# Shaping a minibinder against Thermobifida chorismate lyase

The binder covers a mixed surface on chorismate lyase from Thermobifida. A loop with an exposed phenylalanine leads into a short, partly hydrophobic helix, and the neighboring strands carry aromatic side chains, several arginines and a glutamate. The binder is a helical protein of 66 residues.

Target sequence: MDLCSRSGPAEFADPATRRLVEHTGSTTELLEQWTGQPLTVRVLRQSRHPAPAFCRSVADLLRLDRDAQLVVRRSELAAPNGAPVSRNTVVAGLPADPRLAAALADLAQPLGRTLAPHAADFARELVASGRSPWHRETGGRRADRGRAVWRGYLLRSRGVPVAYVEERFDPSLVDAS

Starting binder: MTKKEKAIEELEEVIKNYPDSQKKLEKYLESGDIDILLDLMYDEFGFSNFNLKYFRDFVEEEYDND

The predicted pose of the binder on its target:
């Protein structure tokens, strides 16, 4: 069962890549240490989408009903020169956990920073990783396909999945081999 | 009807009032370039790479096996 057998994390040869993918703490802090630069969030869009019947992978992770609505937030952590260091997606079912809803309402701070006062109430569970295009939006180049490392984790509150969080990393900083 | 064919029918219904999305789907169907379909799912349905990981393998496996 190819789909079932590929649901878990990918293997990476580079030890630094494995450390990043397996990191259980603040990704923002780790990337700031790696780059030596402060990083700021740039929210690209935040929208509501239905959970389509034909592919429910994230909705199933979040244990959502078949008619559920999702909020999807796409953002970047950017270096001072404006270059994105990571590209991030947060998916949550509606209605969202109130603390998460408050964090998603904050367009000026990274989600992890907004949730930091509640960090003891949330647990991260790595569920998948892999390789993807860095420039997926419109105009992604074929040479860029499969170059970016990504990881996906569930954010749980008291055992209940409240969000799926995905981080995709600049291939110039993170080796996908 | 294959799982791929059913998914395409459902997608056509969802995007029936969105001409730009319809053009992307038509371009995918004409070219077979899966990245066009994946970009459509990412842009219009908020798919994550987790969704696309499963969706891509599903579509390519069924296409290659049929």
């Amino acid at each position: 069962m190819d789909l079932c057998s590929r649901s878990g994390p990918a293997e990476f040869a580079d030890p630094a890549t494995r450390r990043l993918v397996e990191h259980t703490g603040s990704t923002t802090e780790l990337l700031e240490q790696w780059t030596g630069q402060p990083l700021t969030v740039r929210v690209l869009r935040q929208s509501r989408h239905p959970a389509p019947a034909f592919c429910r992978s994230v909705a199933d992770l979040l244990r959502l009903d078949r008619d559920a609505q999702l909020v999807v937030r796409r953002s970047e952590l950017a270096a001072p020169n404006g270059a994105p260091v990571s590209r991030n997606t947060v998916v949550a079912g509606l209605p969202a956990d109130p603390r998460l809803a408050a964090a998603l309402a904050d367009l000026a701070q990274p989600l992890g920073r907004t949730l930091a006062p509640h960090a003891a109430d949330f647990a991260r569970e790595l569920v998948a990783s892999g390789r993807s295009p860095w420039h997926r939006e419109t105009g992604g180049r074929r040479a860029d396909r499969g170059r970016a490392v990504w990881r996906g984790y569930l954010l749980r509150s008291r055992g209940v999945p409240v969000a799926y969080v995905e981080e995709r990393f600049d291939p110039s900083l993170v080796d996908a081999s | 009807m294959t799982k791929k064919e059913k998914a395409i029918e459902e997608l056509e219904e969802v995007i029936k009032n969105y001409p730009d999305s319809q053009k992307k789907l038509e371009k995918y169907l004409e070219s077979g370039d899966i990245d066009i379909l994946l970009d459509l799912m990412y842009d219009e349905f908020g798919f994550s790479n987790f969704n696309l990981k499963y969706f891509r393998d599903f579509v390519e496996e069924e296409y290659d096996n049929d």

Every structure here is computed rather than measured, as is every gain, loss or neutral effect. Each mutant is made from the best design so far, called the reference, and compared with it.

## Around the target's phenylalanine loop

N51D places a negative charge in binder helix 4, where Asn51 rests against target Val58. The modelled interaction is essentially unchanged, so the starting design remains the reference. In a shifted pose, Asp51 touches target Cys55 and hydrogen-bonds to Ser57, but binder Phe50 loses target Tyr164, which may offset the gain.

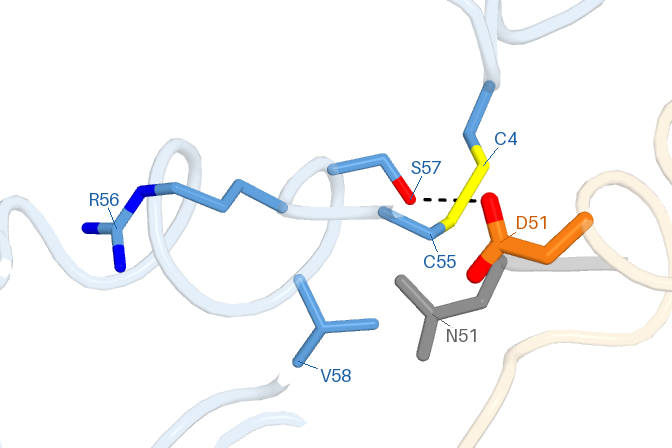
N51D near target Cys55, Ser57 and Val58, with the old side chain gray, the new one orange and target residues blue. Throughout, dashed lines are the polar contacts of just the one model drawn; the text counts only contacts that most of the models share.

E10D shortens a helix 1 glutamate that lies against target Phe54. This is predicted to weaken binding. No reliable pose emerges, though aspartate may simply lack the reach to meet the ring.

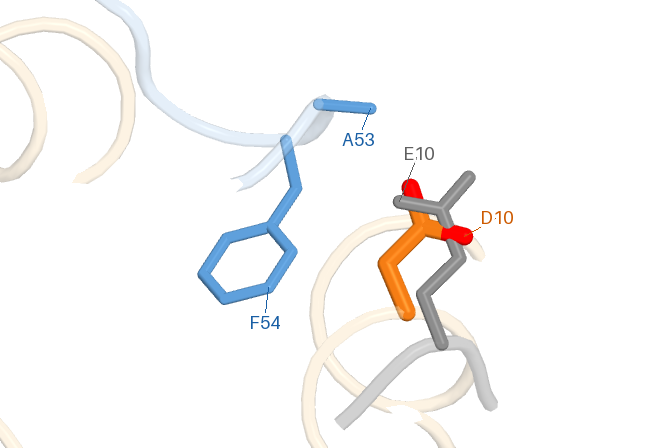
E10D, laid onto the reference pose, beside target Ala53 and Phe54.

Binder Ala7 also touches target Phe54, and A7M lengthens its side chain. The effect is computed to be neutral, and alanine stays. Met7 keeps the contact, while a shift in pose adds helix 1 contacts and costs some in helix 4, perhaps an even trade.

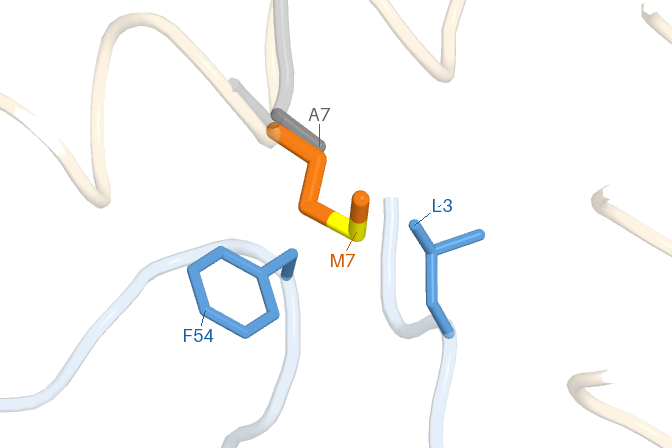
A7M near target Leu3 and Phe54, with the old binder laid onto the new pose.

## Binder helices 3 and 4

M41D, Y42Q and N51D come together. In the reference, Met41 touches target Phe54, Tyr42 lies against target Arg74 and Arg136 and hydrogen-bonds to the former, and Asn51 meets target Val58. The mutant is predicted to bind better and becomes the reference.

Asp41 has no steady partner, Gln42 keeps a backbone hydrogen bond to target Arg74, and Asp51 bonds to the backbone of target Val58. As the pose shifts, binder Asp35 gains a salt bridge to target Arg147, and binder Asp39 a hydrogen bond to target His135. Extra negative charge may suit this arginine-rich surface, but no single substitution can be credited.

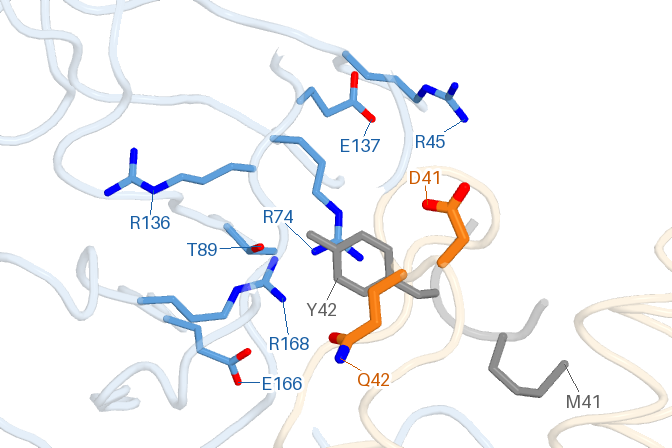
Y42Q and M41D near target Arg74, Arg136, Glu166 and Arg168.

Y54E puts an acid in place of a binder tyrosine that only grazes target Ser7. The substitution is expected to hurt. Without a dependable pose the cause is uncertain, although repulsion from nearby target Asp60 is possible.

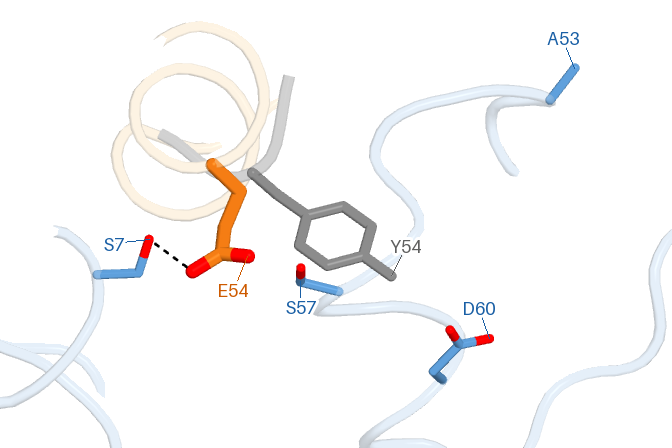
Y54E with target Ser7, Ser57 and Asp60.

Farther along helix 4, E62A removes a glutamate that leans on target Arg6 and forms a salt bridge with it. Predicted binding is far worse, and the mutant cannot be placed with confidence. The charge pair may help secure this end of the helix.

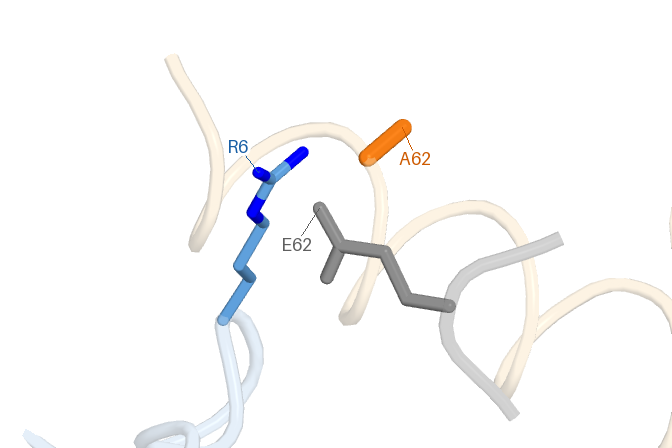
E62A, laid onto the reference pose, beside target Arg6.

## The binder's connecting loop and its flanks

F47L changes a binder loop residue whose backbone hydrogen-bonds to target Arg74. The modelled interaction gets stronger, and this mutant is the new reference. Leu47 settles against target Phe54, and binder Asp51 gains packing against target Val58. A smaller, branched hydrophobic side chain may fit here more easily than a ring.

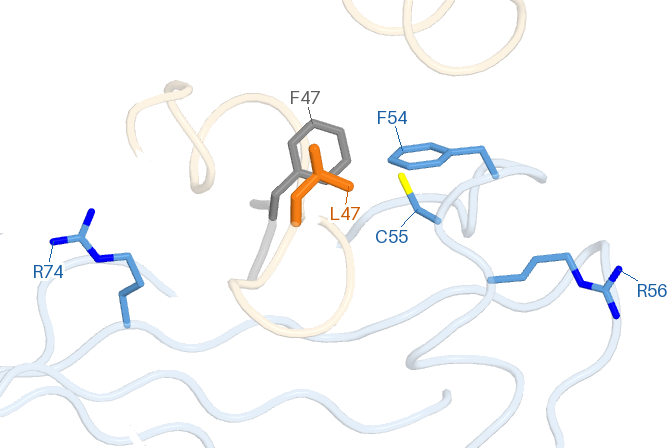
F47L among target Phe54, Cys55 and Arg74.

Another mutant combines V14D, F50R and D51N. Val14 has no steady contact, Phe50 sits in a patch that includes target Val58, Leu61 and Tyr164, and Asp51 hydrogen-bonds to target Ser57 and Val58. The combination is computed to be highly unfavorable, with no trustworthy pose. Burying arginine in a hydrophobic patch is a plausible cause, though the three effects cannot be separated.

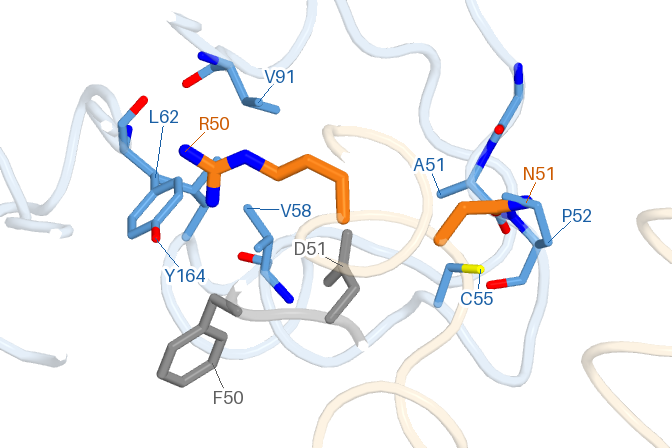
F50R and D51N, laid onto the reference pose, near target Cys55, Val58 and Tyr164.

In helix 3, D39M replaces the aspartate that hydrogen-bonds to target His135. The modelled interaction gets much weaker. Met39 merely brushes target Pro133 and His135, and binder Asp43 loses its salt bridge to target Arg74, suggesting that a polar contact here helps position the helix.

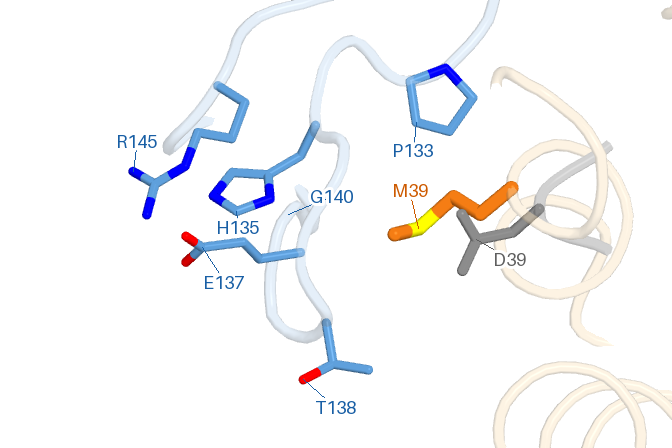
D39M near target Pro133, His135 and Arg145.

## Along binder helix 4

Y54G strips the side chain from binder Tyr54, which in the current reference touches target Ser57. This is predicted to strengthen binding and is carried forward. Gly54 only skims target Cys55 and Arg56, but binder Asp51 gains contacts with target Phe54 and Ser57, and binder Phe58 reaches target Cys55. Removing bulk may let these neighbors approach, which the longer, charged glutamate might not allow.

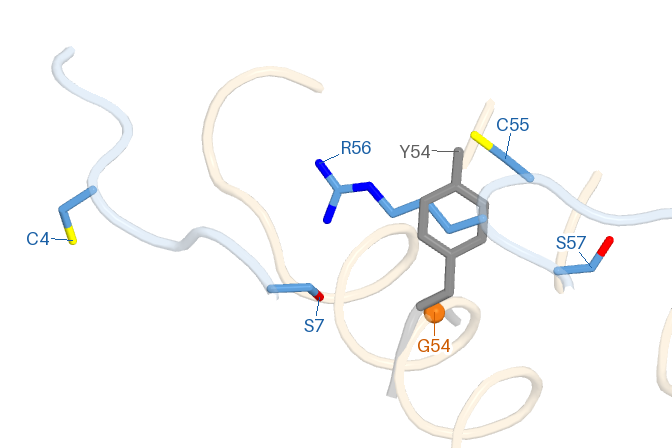
Y54G beside target Cys55, Arg56 and Ser57.

F55W enlarges the binder ring that rests on target Phe54. The mutant is predicted to bind far worse. It adopts a different pose in which Trp55 has no lasting target contact, so the indole may be too large for the original arrangement.

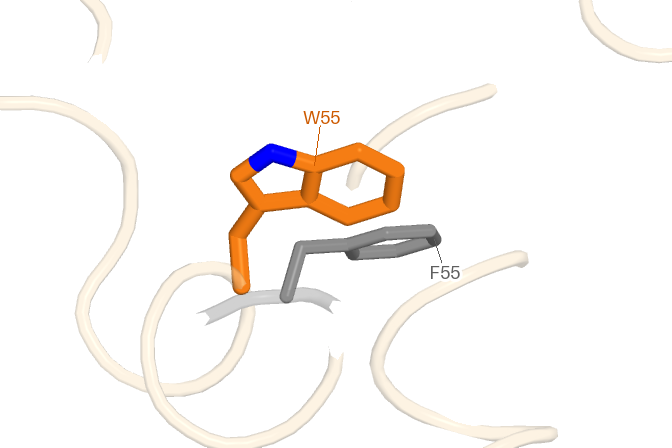
F55W, with the old binder laid onto the new pose.

E44V, E62R and N65V are made together. In the binder's loop, Glu44 lightly touches target Arg45 and His49; in helix 4, Glu62 now lies against target Leu3 and Asn65 has no steady partner. The set is expected to hurt badly and yields no convincing pose. Losing two acids and adding an arginine may be costly against this target, but the blame cannot be assigned to one substitution.

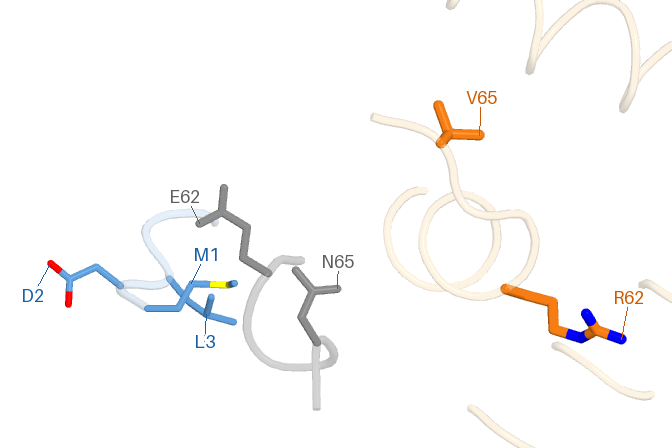
E62R and N65V, laid onto the reference pose, near target Met1, Asp2 and Leu3.

K53E reverses the charge of a binder lysine lying against target Trp150. It is predicted to weaken binding greatly, and the placement becomes uncertain. Lysine's long chain and positive tip generally suit an aromatic ring, and glutamate probably cannot fill that role.

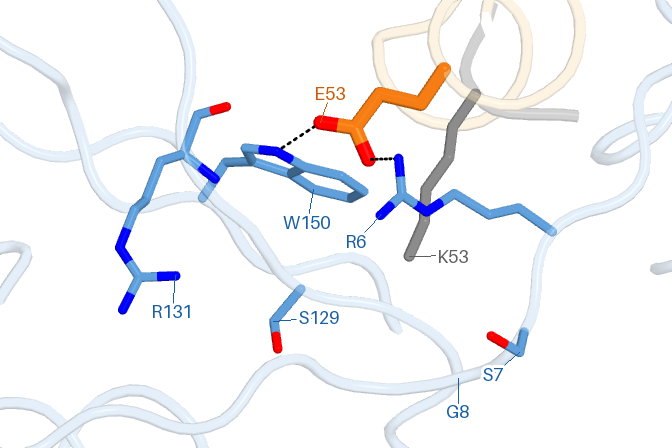
K53E near target Arg6, Arg131 and Trp150.

F50D, D51E and D64K form one mutant. Phe50 fills the patch around target Val58 and Tyr164, Asp51 bonds to the backbone of target Val58, and Asp64 has no steady contact. The modelled interaction gets far weaker, with no reliable pose. As with F50R, a buried charge is a reasonable suspect, though the other substitutions may contribute.

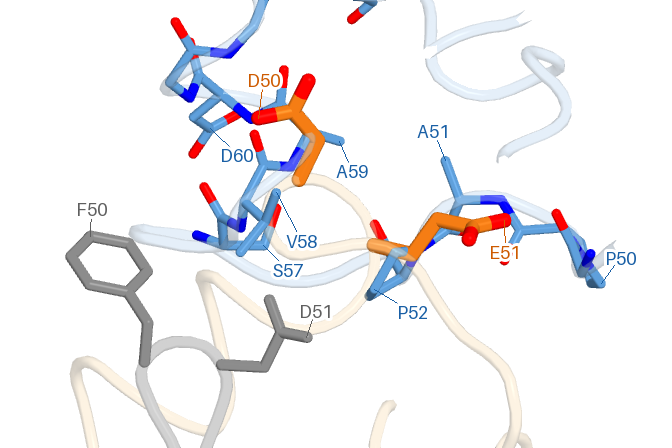
F50D and D51E, laid onto the reference pose, near target Ser57, Val58 and Leu61.

V14I, N49L and F50L all introduce aliphatic side chains. Val14 has no steady partner, Asn49 touches target Trp150 and Glu166 while hydrogen-bonding to Ser132 and Arg168, and binder Phe50 occupies the hydrophobic patch. The combination is computed to be favorable and becomes the reference.

Leu49 packs against the same four target residues as Asn49, while Leu50 retains target Ser57, Val58 and Tyr164. Both keep their backbone hydrogen bonds to target Glu166. Ile14 has no steady contact either, but helix 1 gains packing against target Pro52 and Phe54. The leucines may seat the binder better, although no substitution is tested alone.

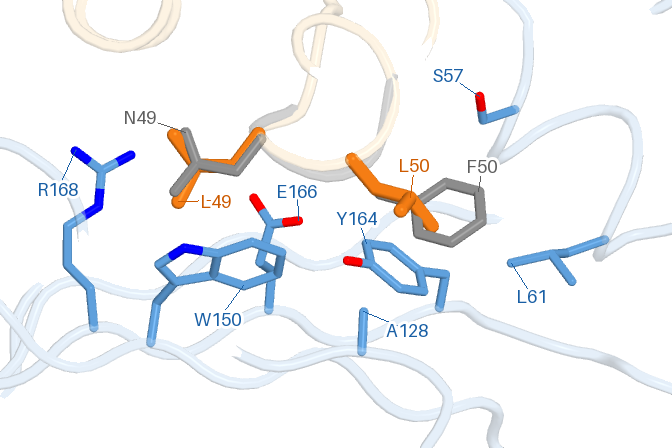
F50L and N49L among target Ser57, Trp150, Tyr164 and Glu166.

## The interface as a whole

This last reference is the best design overall and is predicted to bind far better than the start, with a confidently modelled interface. It carries V14I, M41D, Y42Q, F47L, N49L, F50L, N51D and Y54G.

Final binder: MTKKEKAIEELEEIIKNYPDSQKKLEKYLESGDIDILLDLDQDEFGLSLLDLKGFRDFVEEEYDND

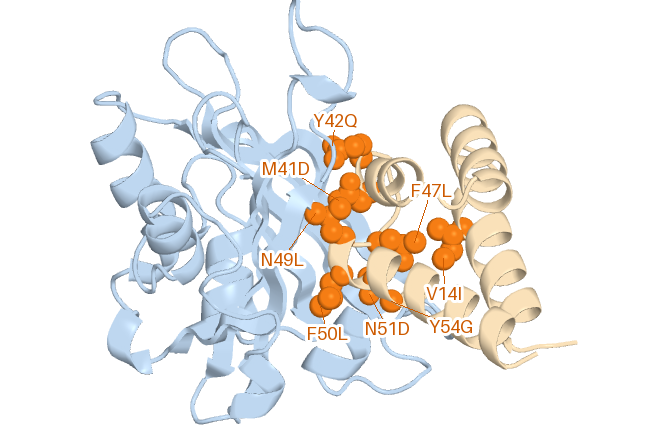
The final complex, with the target pale blue, the binder pale orange and side chains that differ from the start as orange spheres.

At the center of the interface, the predictions favor leucines at binder positions 47, 49 and 50, whose backbones hydrogen-bond to target Arg74 or Glu166. Beside them, the favored design has a short acid at 51 to meet the backbone of target Ser57 and Val58, and lysine at 53 against target Trp150. Around the target's Phe54 loop, the preference is for a full-length glutamate at binder position 10, glycine at 54 and phenylalanine at 55.

Toward the edges, the predictions favor acids. Binder Asp35, Asp41 and Glu44 pair with target Arg147, Arg168 and Arg45, respectively, and binder Asp39 and Glu62 are worth keeping. In the binder, the models argue against glutamate at 53 or 54, tryptophan at 55 and, judging only from combined substitutions, a charge of either sign at 50.